# Side-chain swaps in a minibinder for a DUF7009 family protein

The target is a DUF7009 family protein from an unclassified Dyadobacter, possibly a single domain of it.

Target sequence: MKIRIQKNKVRYRLSKSDVAQLGNEGYLEERTSFPQGELVYAIKSQPAIEQLSASFENQHITIFIPESFAREWPENNVIGIDSNMSVNEQESLYLLVEKDFKCLDNDAEDQSDNYENPNQTC

Starting binder: REELVDAALRAVEATGRFSNVRRISSPSRGAGDTYFALVELEADDESRLYYLRVYPNGYAYLYRYNGDFDDDAAVLRVRV

Predicted complex (target, then binder):
């Protein structure tokens, strides 16, 4: 699973096995080790929500995703889900959770578990 | 709705800037009451992945798959 943070925008990209794990187990996380501790970024399915939300607590970034979406997502052709979450009266956090697709112009990473792109560059 | 996204994709095709236009994913509801899908478009003999996002105001925007959803990153804007 990959994270991208740019200002008040957070994006997760999930491989095939990541999407399957989220649908079956309702949770996955990645850890980045530093000398002083770990940054954790996780996704958790949650019943009774209809929009993405996120928390930041104890060096953990967690995106909460609707359980109804996450359960069907491994078997359907929907690319992802996004939302604007209110932070305060003046600020929002944009959240995007999506399938990770192969890119022919990306030789720098292992894409073997990514979703098939019919031909093409990204 | 698939009808709105497919109408927006036909509007993109009508610009004549792209060929081999097709929708890759099922549309989903997005932020701000939008609908969006992954599409494949060919320009200059090269096919690329884009997001097609349809807004309630009747406009649709194309964004590169590896681009941001910022308005400045939009490749094309069309009236649906």
């Amino acid at each position: 699973m990959k994270i991208r943070i740019q200002k008040n925008k957070v994006r997760y990209r999930l491989s095939k096995s990541d999407v399957a794990q989220l649908g079956n187990e309702g949770y996955l996380e990645e850890r980045t080790s530093f000398p002083q501790g770990e940054l954790v970024y996780a996704i958790k399915s949650q019943p009774a929500i209809e929009q993405l939300s996120a928390s930041f607590e104890n060096q953990h970034i967690t995106i909460f995703i609707p359980e109804s979406f996450a359960r069907e997502w491994p078997e359907n052709n929907v690319i992802g889900i996004d939302s604007n979450m209110s932070v305060n009266e003046q600020e929002s956090l944009y959240l995007l959770v999506e399938k990770d697709f192969k890119c022919l112009d990306n030789d720098a990473e292992d894409q073997s578990d990514n979703y098939e792109n019919p031909n093409q560059t990204c | 709705r698939e009808e709105l996204v497919d109408a927006a994709l036909r509007a993109v095709e009508a610009t004549g800037r792209f060929s081999n236009v097709r929708r890759i994913s099922s549309p989903s509801r997005g932020a701000g009451d939008t609908y969006f899908a992954l599409v494949e478009l060919e320009a200059d003999d090269e096919s690329r992945l884009y997001y097609l996002r349809v807004y309630p105001n009747g406009y649709a925007y194309l964004y590169r798959y590896n681009g941001d959803f910022d308005d400045d990153a939009a490749v094309l804007r069309v009236r649906v």

All structures and binding effects here are computed by a model, not measured.

## Isoleucine 24 to leucine, leucine 38 to asparagine

Problem: Is this variant predicted to bind more strongly or more weakly than the incumbent, the best binder so far?

Solution: Far more weakly, so the starting design stays. The binder's loop residue Ile24 hydrogen-bonds through its backbone to target Asn77, while Leu38, on the second strand, rests against target Ile79 and Phe101. The model cannot place the variant reliably. Polar asparagine probably suits that hydrophobic patch poorly, though either swap could be responsible.

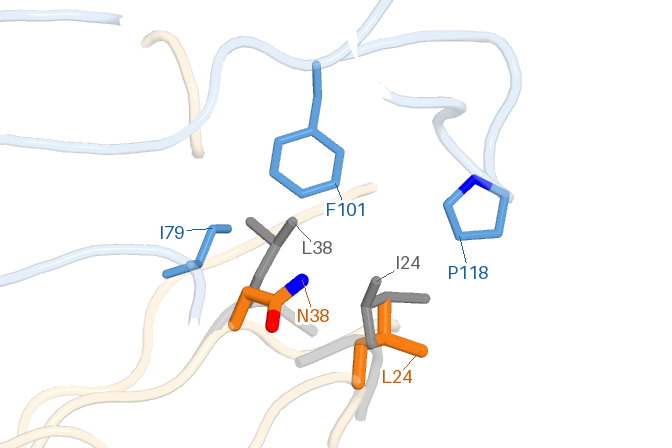
Leucine 38 to asparagine and isoleucine 24 to leucine near target Ile79, Phe101 and Pro118, with old side chains gray, new ones orange and target residues blue. Throughout, dashed lines are the polar contacts of just the one model drawn; the discussion ignores those that don't recur across predictions.

## Serine 25 to asparagine, arginine 53 to lysine

Problem: After these swaps, does predicted binding go down?

Solution: Yes, sharply. In the binder's loop, Asn25 keeps serine's contact with target Ile79 and adds Asn77. On the third strand, Lys53 preserves the salt bridge to target Asp82 and hydrogen-bonds to Tyr94. Binder Ala31 stops packing against Asp82, but these modest changes hardly explain so large a drop.

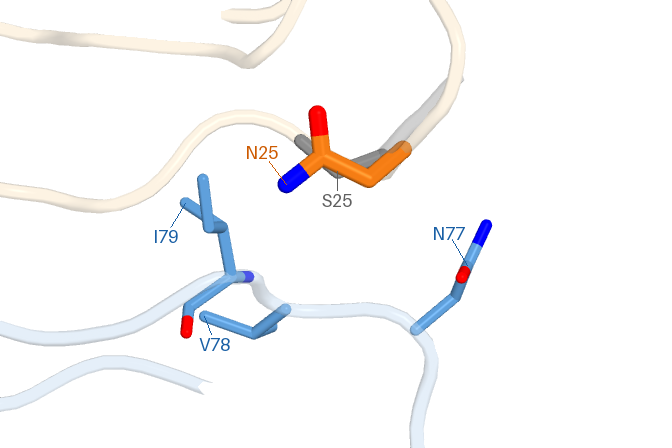
Serine 25 to asparagine beside target Asn77, Val78 and Ile79.

## Serine 25 to threonine, alanine 31 to valine

Problem: Could these swaps give the binder a tighter hold?

Solution: Yes, a tighter hold is predicted, and this variant becomes the incumbent. Thr25 touches target Phe101 as well as Ile79. Val31, on the first strand, retains alanine's contacts with target Asp82 and Ser83 and reaches Tyr94. Both swaps add nonpolar bulk beside aromatic rings, which plausibly improves the fit, though their shares cannot be separated.

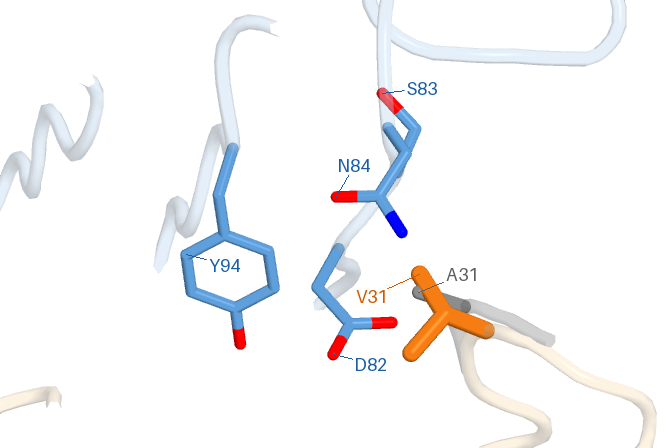
Alanine 31 to valine near target Asp82, Ser83, Asn84 and Tyr94.

## Phenylalanine 69 to tyrosine, aspartate 70 to glutamate

Problem: If we swap in this pair, does the binder hold on any differently?

Solution: Yes, it is predicted to lose some hold. The binder's loop residue Phe69 lies against target Arg4, Lys9 and Arg11, whereas Tyr69 meets Leu96 instead. Glu70 keeps aspartate's salt bridge to target Lys9. The added hydroxyl or the longer acid may fit less well, but the contacts do not settle the cause.

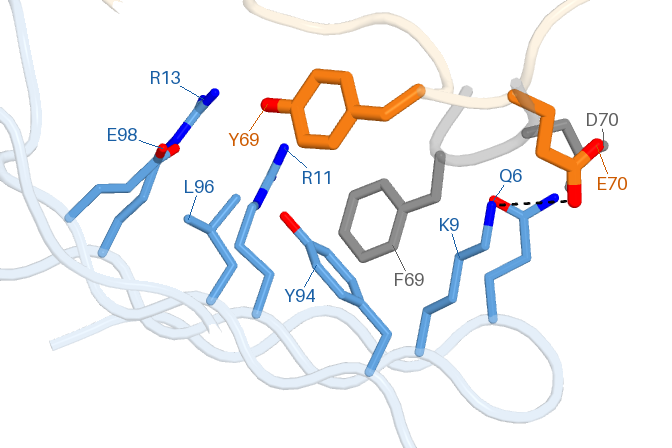
Phenylalanine 69 to tyrosine and aspartate 70 to glutamate, with target Lys9, Arg11 and Leu96 among the residues drawn.

## Serine 47 to alanine, phenylalanine 69 to methionine

Problem: Do these swaps weaken or strengthen the modelled grip?

Solution: They strengthen it, and both are carried forward. On the third strand, Ala47 trades serine's contacts with target Gln120 and Thr121 for Asn119. Met69 moves to target Leu96, and binder Phe36 gains target Ile81. Tyr69 also reached Leu96, so that contact alone is no explanation. Flexible, nonpolar methionine may settle there more comfortably, or the benefit may come from alanine.

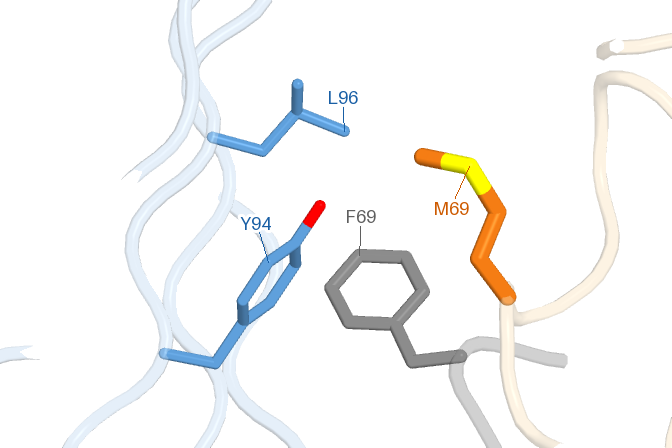
Phenylalanine 69 to methionine near target Tyr94 and Leu96, with the old binder laid onto the new pose.

## Proline 27 to alanine, asparagine 66 to glycine

Problem: Which better describes this variant, a stronger predicted binder or a weaker one?

Solution: Neither; it is about equivalent, and the incumbent stays. Pro27 has no lasting target contact, and Ala27 only grazes target Val78. Gly66 gives up asparagine's hydrogen bond to target Arg13 but bonds through its backbone to Arg4 and Arg11. These new loop contacts may offset the loss.

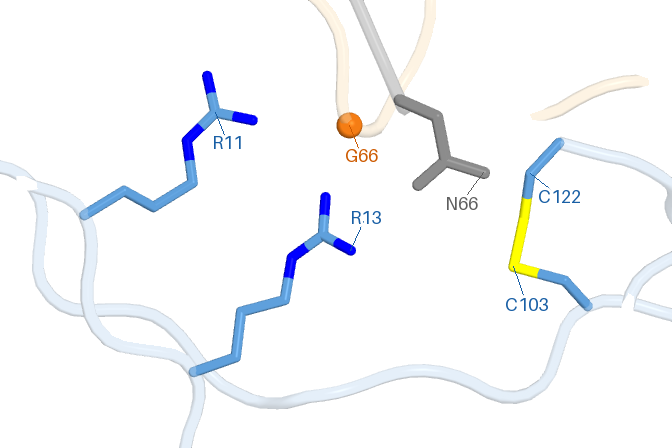
Asparagine 66 to glycine near target Arg11, Arg13, Cys103 and Cys122.

## Phenylalanine 36 to tyrosine, tyrosine 51 to asparagine

Problem: Does predicted binding fall with this pair?

Solution: Yes, it falls. On the second strand, Tyr36 hydrogen-bonds to the backbone of target Gly80 and Ile81 but loses phenylalanine's packing against Ile81 and Leu96. On the third, short Asn51 gives up tyrosine's hydrogen bonds to target Arg13 and Glu98 and scarcely reaches Ile79. The new polar bonds apparently cannot repay the losses at both positions.

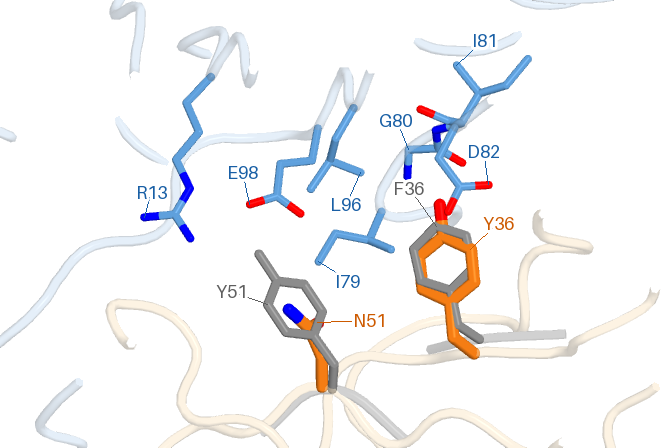
Phenylalanine 36 to tyrosine and tyrosine 51 to asparagine, with target Arg13, Ile79, Ile81, Leu96 and Glu98.

## Threonine 25 to serine, glutamate 40 to arginine

Problem: Might this variant hold the target more tightly?

Solution: No, the predicted hold is looser. Without threonine's methyl group, Ser25 loses target Phe101. Arg40, on the second strand, replaces a hydrogen bond to target Asn119 with packing against Gln120. Binder Tyr51 also slips off target Ile79. Thinner coverage of the hydrophobic patch is a plausible cause, although the charge reversal may contribute.

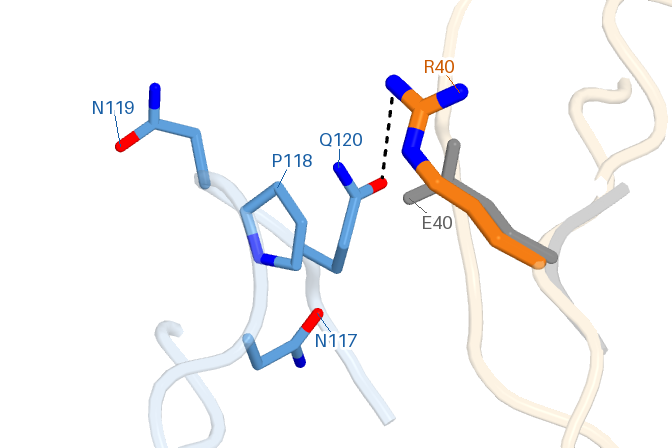
Glutamate 40 to arginine beside target Asn117, Pro118, Asn119 and Gln120.

## Arginine 22 to phenylalanine, leucine 38 to phenylalanine

Problem: With these swaps in place, does the modelled hold change?

Solution: Yes, it is far weaker, and no dependable bound arrangement emerges. In the incumbent, loop residue Arg22 leans on target Pro118, and Leu38 covers target Ile79 and Phe101. Both variants that replace Leu38 fare this way, suggesting a need for leucine's shape as well as its hydrophobicity, though each includes another swap.

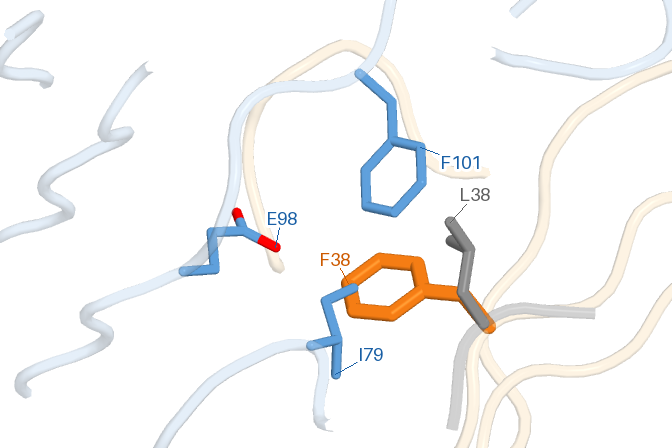
Leucine 38 to phenylalanine near target Ile79, Glu98 and Phe101, with the variant laid onto the earlier design's pose.

## Valine 31 to isoleucine, glutamate 40 to serine

Problem: Would you expect this pair to weaken or strengthen the grip?

Solution: It strengthens the predicted grip, making this the new incumbent. Ile31 meets the same target residues as valine: Asp82, Ser83 and Tyr94. Ser40 drops the hydrogen bond to target Asn119, while binder Arg48 gains target Cys122. Isoleucine may fill its site more fully, but the contacts offer no clear explanation.

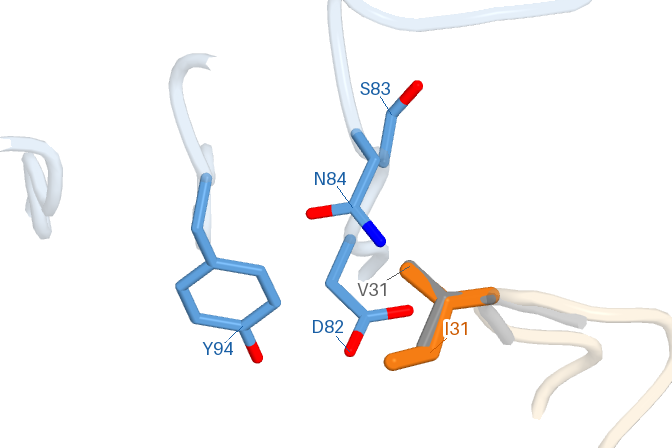
Valine 31 to isoleucine near target Asp82, Ser83, Asn84 and Tyr94.

## Proline 27 to arginine, tyrosine 65 to phenylalanine

Problem: Is this a stronger or a weaker binder than the incumbent?

Solution: A much weaker one, by prediction. Arg27 finds no stable partner. The binder's loop residue Tyr65 hydrogen-bonds to target Arg13 and the backbone of Lys99 and Phe101. Phe65 still packs against target Arg13, Phe101 and Cys122, but loses those side-chain bonds and the contact with Cys103. The missing hydroxyl is the likelier cause, though it is not tested alone.

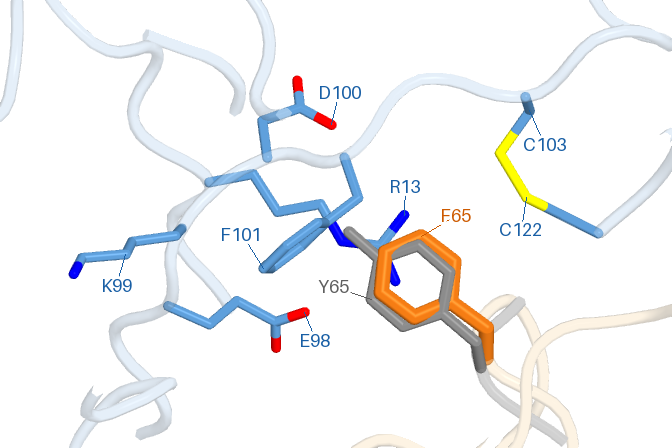
Tyrosine 65 to phenylalanine among target Arg13, Lys99, Phe101, Cys103 and Cys122.

## Glutamate 46 to valine, asparagine 66 to glycine

Problem: Do these swaps bring computed binding down?

Solution: No, it stays about level, and neither is kept. Val46, on the third strand, cannot make glutamate's hydrogen bond to target Thr121. Gly66 bonds through its backbone to target Arg4, Arg11 and Arg13. With both Gly66 variants level, asparagine's side chain looks dispensable. So does the bond from binder Tyr51 to target Arg13, which both lose.

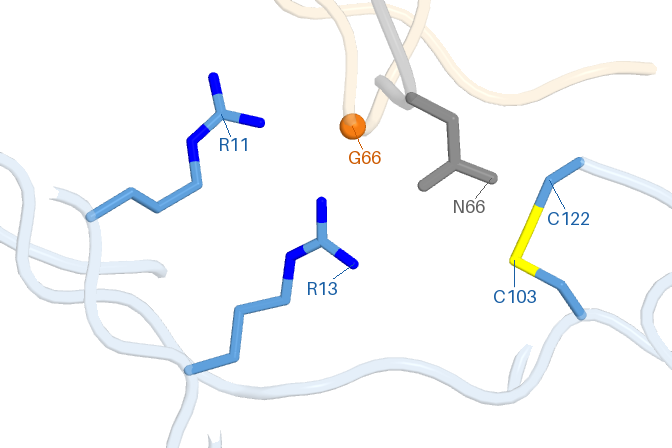
Asparagine 66 to glycine beside target Arg11, Arg13, Cys103 and Cys122.

## Alanine 47 to threonine, tyrosine 65 to glutamate

Problem: Could this pair tighten the predicted hold?

Solution: No, it loosens greatly. Thr47 exchanges a backbone hydrogen bond to target Thr121 for contact with Asn119. Glu65 forms a salt bridge with target Arg13, but sacrifices tyrosine's packing and hydrogen bonds and sits near the target's negatively charged Glu98. Lost packing and repulsion probably outweigh the salt bridge.

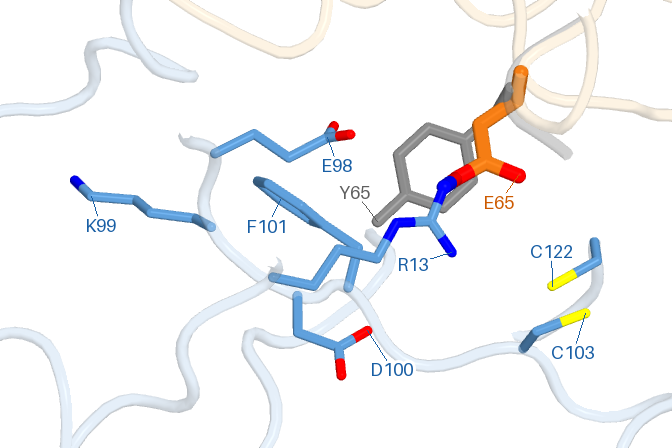
Tyrosine 65 to glutamate near target Arg13, Glu98, Phe101 and Cys122.

## Arginine 22 to glutamine, aspartate 70 to leucine

Problem: If we make these swaps, does the binder hold on differently?

Solution: Yes, its predicted hold slips. Shorter Gln22 only brushes target Pro118. Leu70 meets target Tyr94 but cannot keep the salt bridge to Lys9, and binder Phe36 loses target Leu96. The salt bridge may matter, yet the Glu70 variant keeps it and also declines, so charge is probably not the whole story.

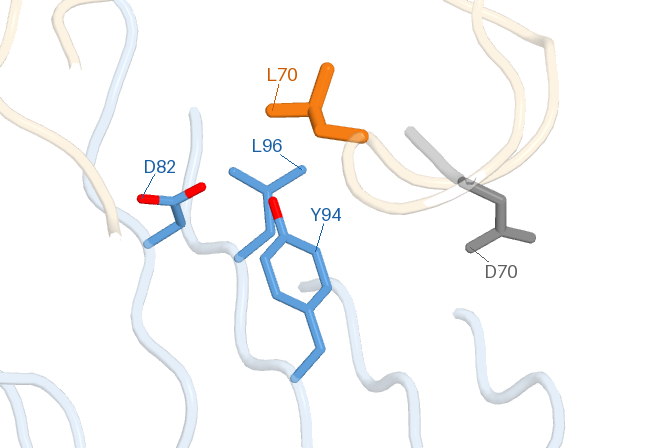
Aspartate 70 to leucine near target Asp82, Tyr94 and Leu96, with the old binder laid onto the new pose.

## Phenylalanine 36 to histidine, leucine 49 to tryptophan

Problem: Is the modelled grip weakened or strengthened here?

Solution: It is greatly weakened. The more polar His36 loses phenylalanine's close packing on target Ile79, Ile81, Asp82 and Leu96. On the third strand, Trp49 keeps leucine's target partner Asn117, loses Cys122 and adds Phe101, Pro118 and Asn119. Binder Thr25 loses target Phe101, so the bulky ring may displace its neighbors while histidine leaves hydrophobic surface poorly covered.

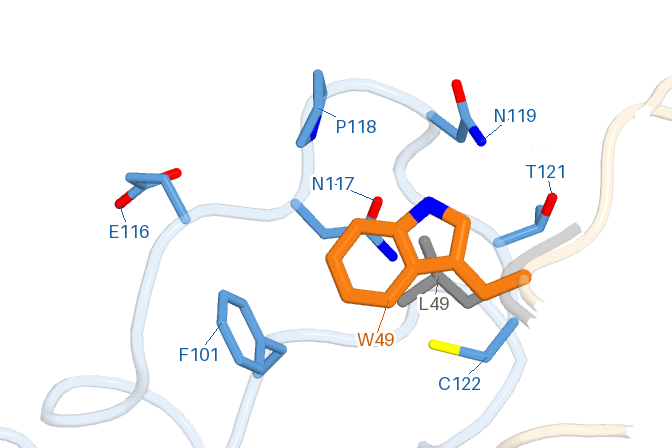
Leucine 49 to tryptophan among target Phe101, Asn117, Pro118, Asn119 and Cys122.

## Leucine 49 to threonine, tyrosine 65 to arginine

Problem: Should we expect a stronger or a weaker binder from this pair?

Solution: A weaker one, so the incumbent stays. Smaller Thr49 loses target Asn117 and hardly reaches Cys122. Arg65 still packs against target Arg13 and Phe101, hydrogen-bonds to the Phe101 backbone and adds a salt bridge to Asp100. However, it loses target Cys103 and Cys122 and brings positive charge near Arg13. It seems only a partial substitute for tyrosine.

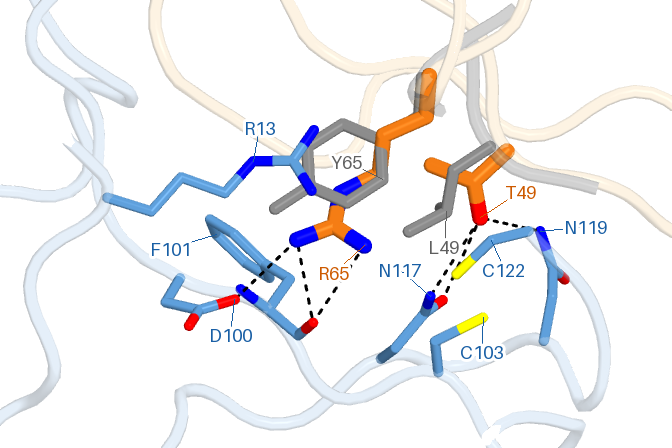
Tyrosine 65 to arginine and leucine 49 to threonine, with target Arg13, Asp100, Phe101, Asn117 and Cys122.

## The final design

The best design carries serine 25 to threonine, alanine 31 to isoleucine, glutamate 40 to serine, serine 47 to alanine and phenylalanine 69 to methionine. It is predicted to bind far better than the start, with a confidently modelled interface.

Final binder: REELVDAALRAVEATGRFSNVRRITSPSRGIGDTYFALVSLEADDEARLYYLRVYPNGYAYLYRYNGDMDDDAAVLRVRV

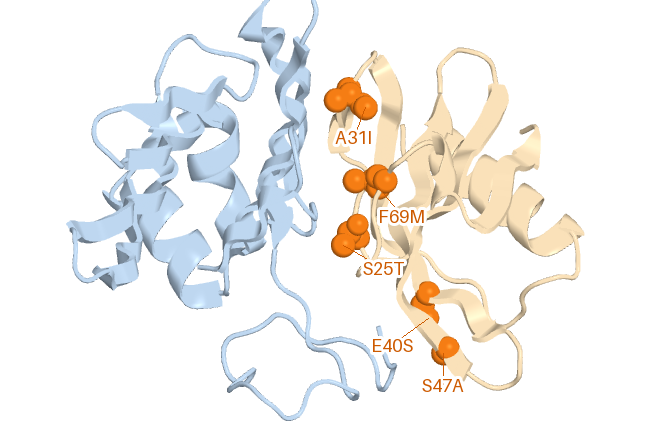
The whole final complex, with the target pale blue, the binder pale orange and side chains that differ from the start as orange spheres.

## What this target wants from a binder

Because the swaps come in pairs, preferences at single positions are inferences. The predictions favor well-fitted nonpolar contacts: binder Thr25 and Leu38 over target Ile79 and Phe101, Phe36 across target Ile79, Ile81 and Leu96, Ile31 against target Tyr94, Met69 against target Leu96, and Leu49 beside target Asn117 and Cys122.

They also favor tyrosine at binder positions 51 and 65, where a ring can pack while a hydroxyl hydrogen-bonds. Tyr51 serves target Ile79 and Glu98, and Tyr65 serves the site around target Arg13, Lys99 and Phe101. The best design keeps salt bridges from binder Arg53, Asp68 and Asp70 to target Asp82, Arg4 and Lys9, respectively. Small side chains suffice at binder positions 40 and 47, and 46 and 66 appear tolerant.

The predictions argue against polar replacements at binder positions 36 and 38, large rings at 38 and 49, shorter side chains at 49 and 51, and replacing Tyr65, even to gain a salt bridge.